A site made of oily side chains, an exposed strand edge and a rim of charges poses a mixed chemical problem: a binder must displace water from it while leaving the polar groups with acceptable partners. The site here belongs to a probable UDP-N-acetyl-D-mannosaminuronic acid transferase from Gammaproteobacteria. Every structure below is a computed model of target and binder together, and every outcome is predicted from such models rather than measured.

The target sequence, possibly one domain of the protein, is: MAGADLWEALMARAGQNGTPVFLVGGKPEVLAQTEAKLRAQWRVNIVGSQDGYFTPEQRQALFERIHASGAQIVTVAMGSPKQEIFMRDCRKTHPDALYMGVGGTYDVFTGHVKRAPKIWQNLGLEWLYRLLSQPSRITRQLRLLRYLRWHYTGNL

The starting minibinder, 90 residues long, is: DDDEDRETLIRAVEMFFDVLEEQVDDGDEEARRFIRENRSRVLDKIRKNGSSVFIHIHGDDDDGVKIDLVVSDDDDDDDDDDRFILFIAR

Backbone model:
């Protein structure tokens, strides 16, 4: 059971019950797609949302907006430790809710991240998947220097 | 108000435990027993003092999902928070 599966199951049940849910975190476009998919698929009662790109000056107003929304479940996709800090601080304004830190779950749910792990894992290519998924860490120098290429090309 | 808010939180937490029990394999008796026992403990803490429940899901470094559930009853005393840790094998 993956953590994303647990969150999805919770959202489906919340939709059945009409439970008010507030979504926090993610990039704006990912959050918007998450909301649309939750509403289309399970009719989730989303009483509010906020992408992860708010300023420190906006935090208290956000907590008040979450409280005013009547949310009973608040899911936070900001990564550790930011999401834990957010939830700890938000409860001071909105105490009577179930808070769930979900990391990159919105990106997984909308298909923006990690749709291929089974195939890559089954073929023993997880290292390649991770390398291709982090293009900013791959430089032309790293490709050209090729620690592995010198090792392999000596094999004539 | 406070009573209604507390009851609302209890219903959300009960829903979480119901969902969790459905996701756990039918044959995993250790996980099912742990869920059943901790459901009661968590709900009792909420009824006494707890007004916030945090669920931290640590998916899958190796063989499962770790669920770290914290019931907080006081902003100023993190050491008195009750923590319930459930590990579910994959």
């Amino acid at each position: 059971m993956a953590g994303a599966d647990l969150w999805e199951a919770l959202m489906a049940r919340a939709g059945q019950n009409g439970t008010p849910v507030f979504l926090v975190g993610g990039k704006p476009e990912v959050l918007a797609q998450t909301e649309a998919k939750l509403r289309a698929q399970w009719r989730v009662n989303i009483v509010g949302s906020q992408d992860g790109y708010f300023t420190p000056e906006q935090r208290q107003a956000l907590f008040e907006r979450i409280h005013a929304s009547g949310a009973q479940i608040v899911t936070v996709a900001m990564g550790s430790p930011k999401q834990e800090i957010f939830m700890r601080d938000c409860r001071k304004t909105h105490p009577d809710a179930l808070y769930m830190g979900v990391g990159g779950t919105y990106d997984v749910f909308t298909g923006h991240v990690k749709r291929a792990p089974k195939i890559w894992q089954n073929l023993g290519l997880e290292w390649l998947y991770r390398l291709l998924s982090q293009p900013s860490r791959i430089t032309r120098q790293l490709r050209l220097l090729r620690y592995l290429r010198w090792h392999y090309t000596g094999n004539l | 108000d406070d009573d209604e808010d507390r009851e609302t939180l209890i219903r959300a937490v009960e829903m979480f435990f119901d969902v969790l029990e459905e996701q756990v394999d039918d044959g995993d008796e250790e996980a099912r027993r742990f869920i059943r026992e901790n459901r009661s403990r968590v709900l009792d803490k909420i009824r006494k003092n707890g007004s916030s429940v945090f669920i931290h899901i640590h998916g899958d470094d190796d063989d499962g999902v770790k669920i770290d559930l914290v019931v907080s009853d006081d902003d100023d005393d993190d050491d008195d928070d009750d923590r319930f840790i459930l590990f579910i094998a994959r």

The binder's first helix lies across target L6, L10 and R13, while its first strand makes backbone hydrogen bonds with target Y99 and G101. Each round applies changes, chosen by a script, to the best design so far.

What does A12L do in the binder's first helix, where alanine only grazes target Q72, I73 and L98? Predicted binding is improved, and the change is kept. The binder shifts, and leucine rests against target Q72, A97 and L98, probably filling space that alanine leaves open. Binder D5 also moves away from the like charge of target D96.

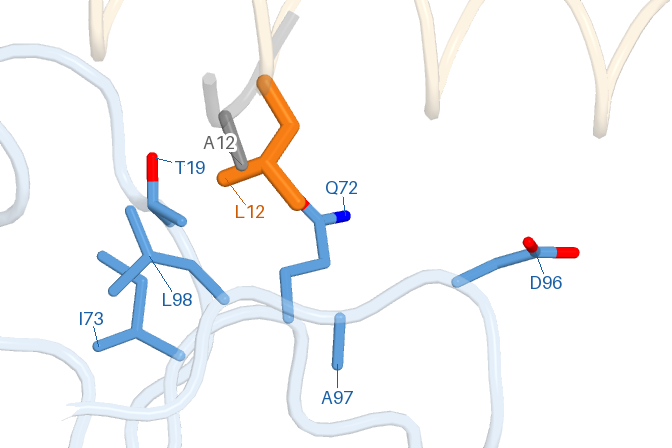
A12L is shown near target Q72, I73, A97 and L98, with the old side chain gray, the new one orange and target residues blue. The close-ups each come from a single predicted structure, whose polar contacts are dashed; a bond that most other predictions lack is treated as absent in the text.

How does L12F/F16R/R90T fare? Binder L12 and F16 both touch target L98, while binder R90 just brushes target M1 and A2. The modelled interaction gets much weaker, and the set is dropped. No reliable placement of the binder emerges, so there are no new contacts to read. Crowding at position 12 or a charge against the oily surface at 16 could be responsible.

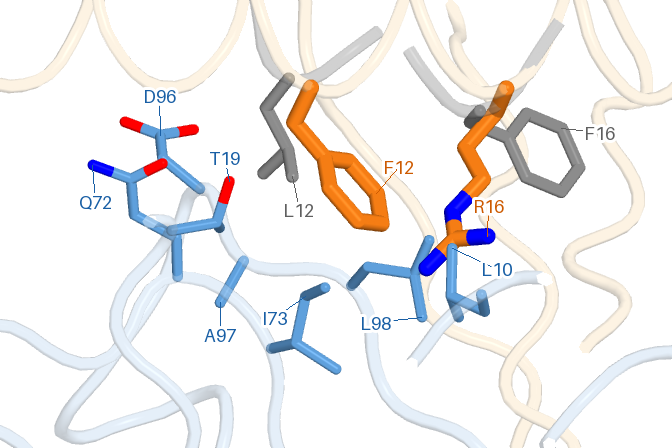
L12F/F16R is laid onto the earlier design's pose, beside target L10, I73 and L98.

What about F54I/H56N/S72Y, on the binder's strands? Binder F54 touches target R91, binder H56 touches target M87, and binder S72 has no steady partner. The set is expected to enhance affinity and joins A12L in the best design so far. In a shifted pose, isoleucine meets target M87 and Y99, asparagine meets target E84, and tyrosine takes over the contact with target R91. This division of the surface may fit better, though no single change can be credited.

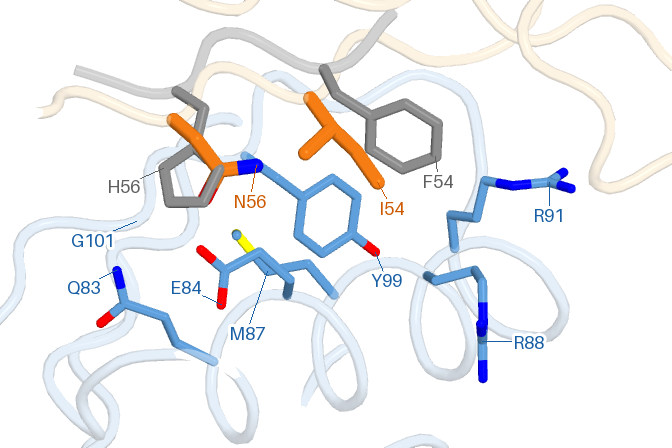
F54I/H56N appears near target E84, M87, R91 and Y99, with the old binder laid onto the new pose.

What follows from M15Y, where the binder's methionine lies against target L10 and R13? Predicted binding is reduced, so methionine stays. Tyrosine only skims target L10, R13 and N17, and binder V19 loses target R13 as the pose moves. The bulky, rigid ring probably settles less easily against this target helix.

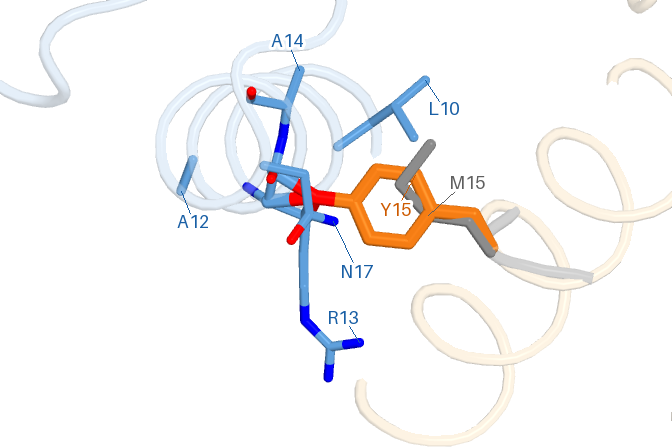
M15Y appears beside target L10, R13 and N17, with the old binder laid onto the new pose.

Where does S52I/I57T/D63F lead? Binder S52 touches target R91, binder I57 lies on target L6 and M100, and binder D63 has no lasting contact. The modelled interaction gets weaker, and none is kept. The new isoleucine adds target P95, while threonine hydrogen-bonds to the backbone of target G101 but gives up L6 and M100. Backbone bonds to target D96 and A97 also disappear. Lost oily contact and looser strand pairing are both plausible causes.

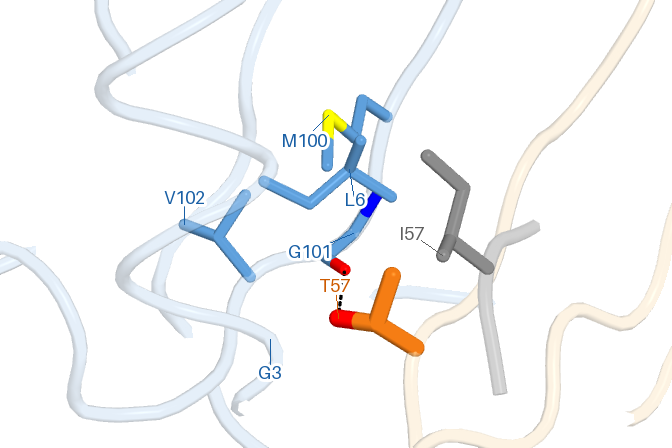
I57T is shown with target L6, M100 and G101.

What happens with V13Y/V65Y/I67F? Binder V13 grazes target L98, binder V65 touches target M1, and binder I67 grazes target L6. These changes are expected to reduce affinity and are set aside. Binder Y13 reaches target L98 and binder Y65 reaches target A2 and L6, but the phenylalanine finds no steady partner. The added bulk may unseat the binder, since its L12 loses target I73, its M15 loses target L10, and the backbone bond to target D96 breaks.

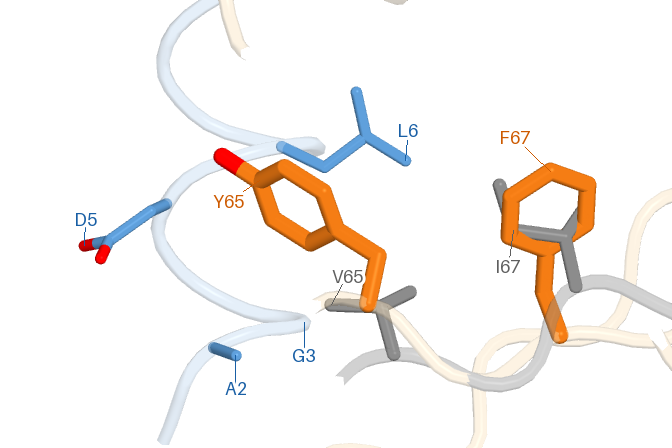
V65Y/I67F appears near target A2, G3 and L6, with the old binder laid onto the new pose.

How does the interface respond to Y72R, where the binder's tyrosine leans on target R91? Predicted binding is reduced, and tyrosine remains. The new arginine still touches target R91, but it brings two positive charges together, so repulsion is a likely reason.

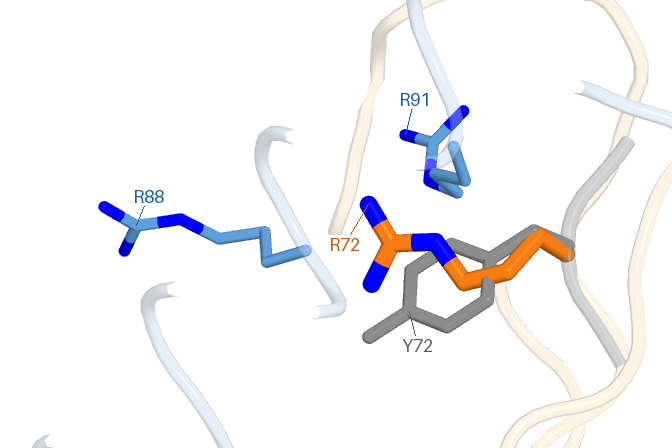
Y72R appears beside target R88 and R91, with the old binder laid onto the new pose.

And what of I55L/G64S/Y72E? Binder I55 touches target L98 and pairs with the target strand, binder G64 has no regular contact, and binder Y72 rests on target R91. The modelled interaction weakens, and the set is discarded. Yet glutamate forms a salt bridge with target R91, leucine keeps the pairing and adds target M100, and serine brushes target M1. The pose shifts and binder I57 loses target L6, which may matter, but the contacts do not clearly explain the result.

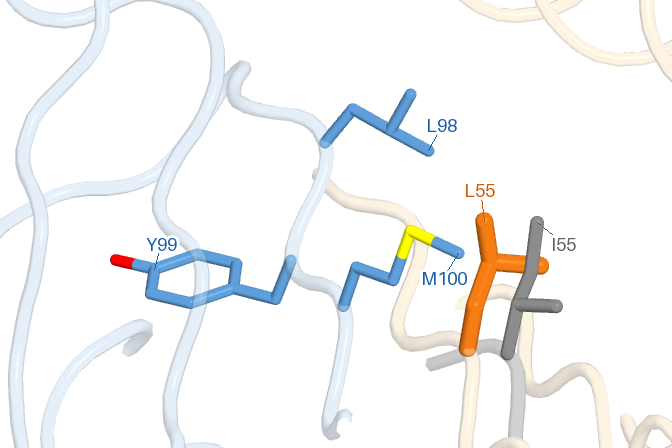
I55L is shown with target L98, Y99 and M100.

What does I57V do alone, trimming a binder side chain that touches target L6 and M100? Predicted binding is essentially unchanged, and isoleucine is retained. Valine loses target M100, as does binder F16, but it keeps target L6 and the backbone bond to target G101, which seems to be enough.

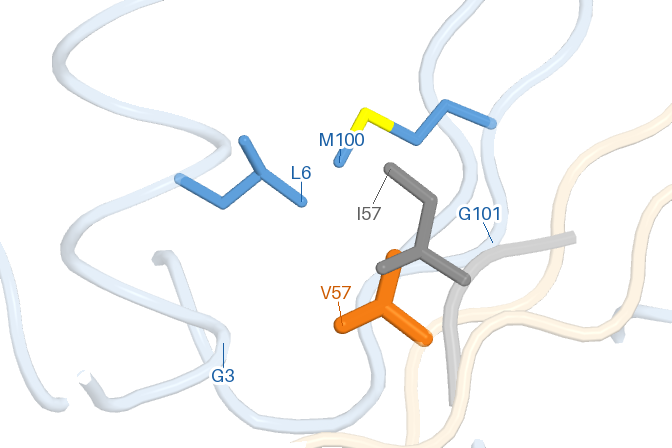
I57V is shown among target G3, L6, M100 and G101.

How does I57T/Y72A/D78Y compare? Binder I57 covers target L6 and M100, binder Y72 meets target R91, and binder D78 sits in a loop without a steady partner. Expected affinity stays about level, and the set is not adopted. Threonine makes only glancing contact, alanine still touches target R91, and the new tyrosine both lies against that arginine and hydrogen-bonds to it. The loop may be making up for what the smaller side chains give away.

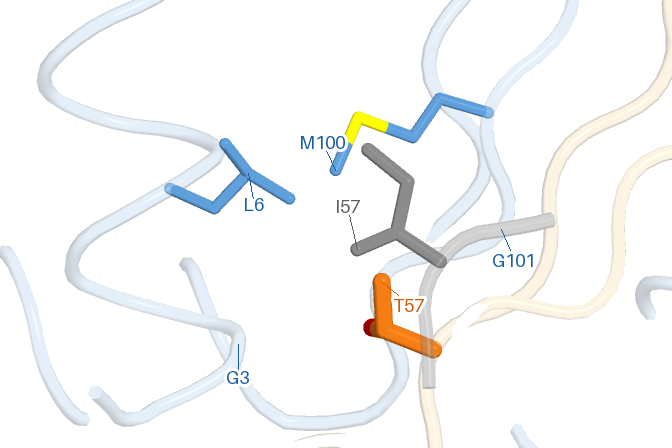
I57T is shown among target G3, L6, M100 and G101.

What comes of S51R/S52T/G59D? Binder S51 shares a backbone bond with target D96, binder S52 touches target R91, and binder G59 skims target G3. The modelled interaction gets stronger, and all three are carried forward. Arginine keeps the backbone bond, forms a salt bridge with target D96 and touches target P95. Threonine adds target Y99, and aspartate hydrogen-bonds to the backbone of target G3. Together they may secure both ends of the binder's first strand, though their separate shares are unknown.

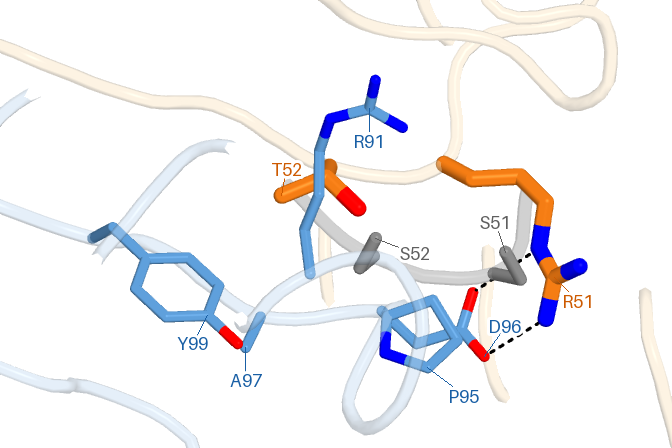
S51R/S52T is shown with target R91, P95, D96 and Y99.

What is the effect of L12R/F16D/V65L? Binder L12 meets target Q72, I73 and L98, binder F16 covers target L6 and M100, and binder V65 touches target M1 and A2. Predicted binding is sharply reduced, and the set is rejected. Arginine lies against target I73 and L98, aspartate against target L10, and leucine hardly reaches target M1 and G3. The likely cost is drawing charged groups out of water onto a surface that offers them no polar partner.

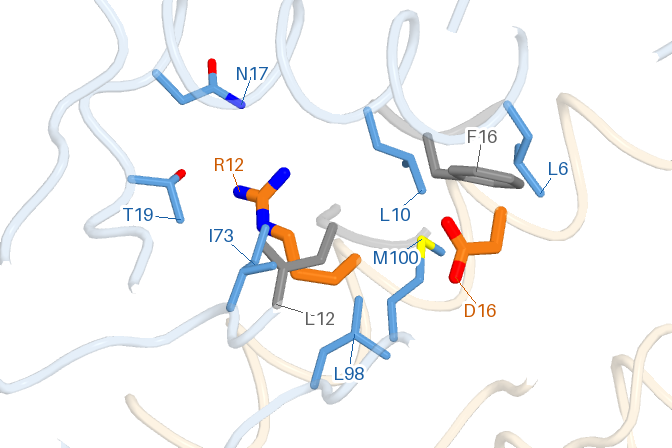
L12R/F16D is shown with target L6, L10, I73, L98 and M100.

What about Q23L/D25P/R90N, where binder Q23 touches target M1, binder R90 grazes it, and binder D25 has no stable contact? The modelled interaction is about as strong as before, so the best design so far stands. Leucine moves to target L6, proline finds no partner, and asparagine still only brushes target M1. Binder V65 loses target M1, so gains and losses may cancel.

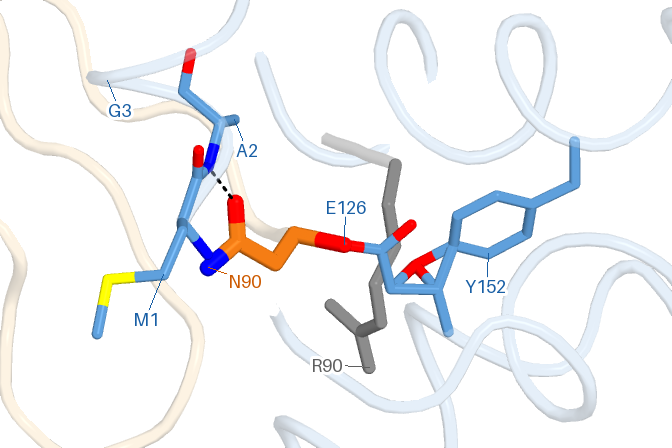
R90N appears near target M1, A2 and G3, with the old binder laid onto the new pose.

How does N38H/I57V/I85T turn out? Of these binder residues, only I57 steadily touches the target, at L6 and M100. Predicted binding hardly moves, and nothing is carried forward. Valine holds both contacts and makes a backbone bond to target G101, although binder F16 loses target M100. The other two positions stay off the interface, and valine again appears to be an adequate substitute.

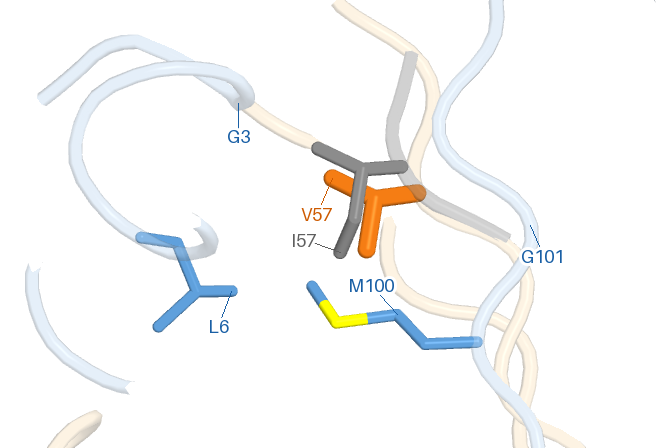
I57V is shown beside target L6, M100 and G101.

What does M15T/V19I/I85R bring? Binder M15 touches target L10, R13 and N17, binder V19 touches target A9, L10 and R13, and binder I85 has no steady partner. Expected affinity is much the same, and the earlier residues stay. Threonine keeps only target R13, isoleucine covers target L6, A9 and L10, and arginine makes no lasting contact. The larger side chain at 19 may offset the smaller one a helical turn away.

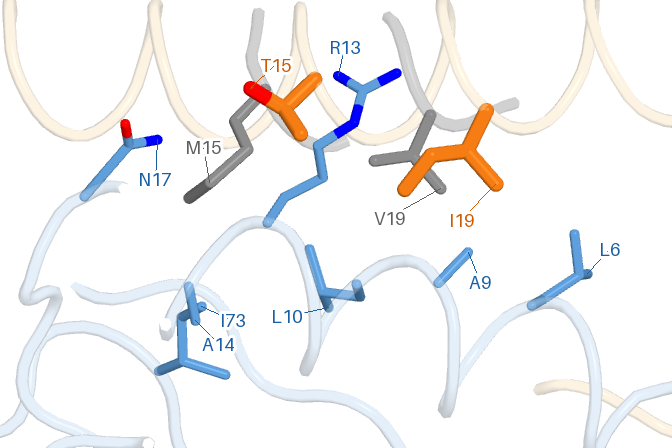
M15T/V19I is shown with target L6, A9, L10, R13 and N17.

What happens with I85P, at a position in the binder's third strand with no consistent target contact? Predicted binding is effectively unchanged, and the change is left behind. Proline makes no steady contact either, while a shift in pose trades some contacts elsewhere for others. Proline often disrupts strands, so this result is no assurance about the binder's folding.

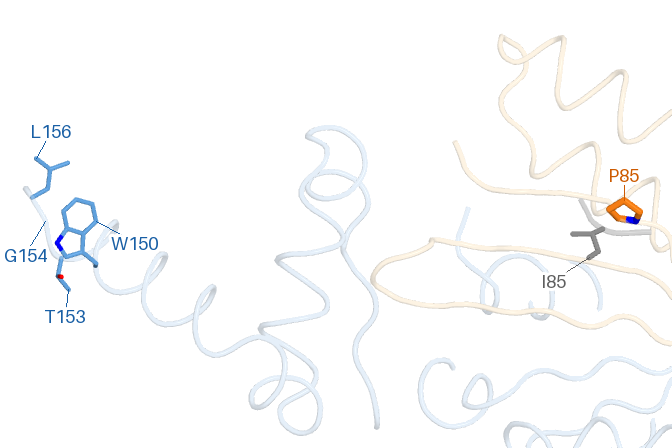
I85P is shown with target W150, T153, G154 and L156.

Where does L9V/E22N/D61P leave the design? Binder L9 touches target A97, binder E22 forms a salt bridge with target R13, and binder D61 has no regular partner. The modelled interaction holds roughly steady, and the set is not taken up. Valine meets target D96, asparagine only grazes target R13, and proline stays clear. The salt bridge may be worth little, or a new hydrogen bond from binder T52 to the backbone of target D96 may help replace it.

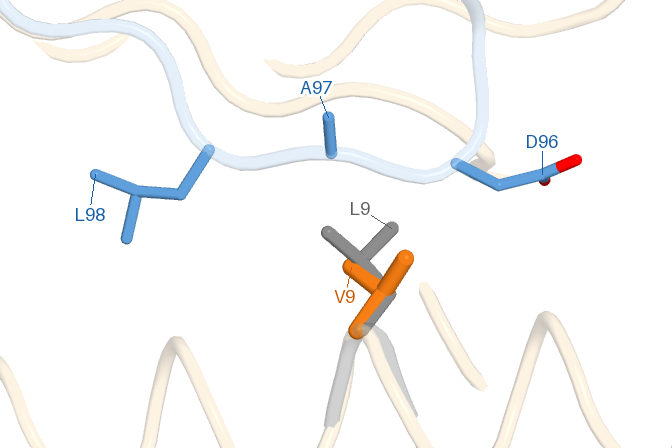
L9V is shown with target D96, A97 and L98.

The best design overall carries A12L/S51R/S52T/F54I/H56N/G59D/S72Y. Its predicted binding is greatly improved over the start, and its interface is modelled with confidence.

Its sequence is: DDDEDRETLIRLVEMFFDVLEEQVDDGDEEARRFIRENRSRVLDKIRKNGRTVIINIHDDDDDGVKIDLVVYDDDDDDDDDDRFILFIAR

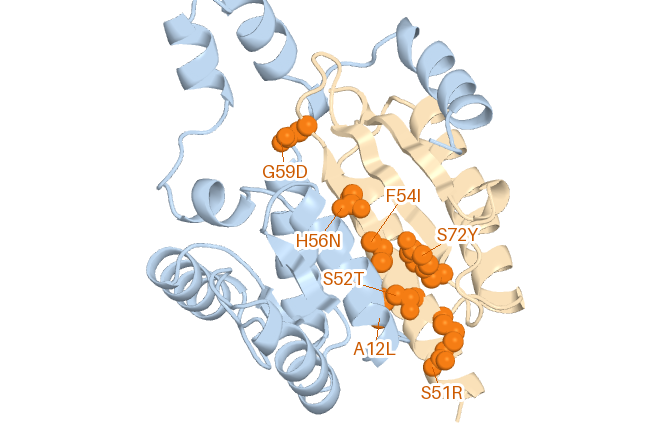
The whole final complex is shown with the target pale blue, the binder pale orange and side chains that differ from the start as orange spheres.

The predictions favor a binder helix with a nonpolar face: leucine at 12 against target I73 and L98, phenylalanine at 16 over target L6 and M100, and methionine at 15 with valine at 19 along target L10 and R13. Beside it, they favor a strand whose backbone pairs with target D96, A97, Y99 and G101 through binder positions 51, 53 and 55, with isoleucine or valine at 57 reaching target L6.

Around this core, the favored side chains come as groups. Binder I54, N56 and Y72 cover target M87, E84 and R91, respectively. Binder R51 offers a positive charge to target D96, while binder T52 meets target Y99 and binder D59 accepts a hydrogen bond from the backbone of target G3.

The models argue against charged side chains on the helix face at 12 and 16, tyrosine at 15, arginine at 72, and aromatic rings added together at 13, 65 and 67. Binder position 85 appears to matter little to predicted binding. A new salt bridge or a larger side chain is no guarantee of a predicted gain, and the favored designs add such contacts while keeping the nonpolar face seated and the strands paired.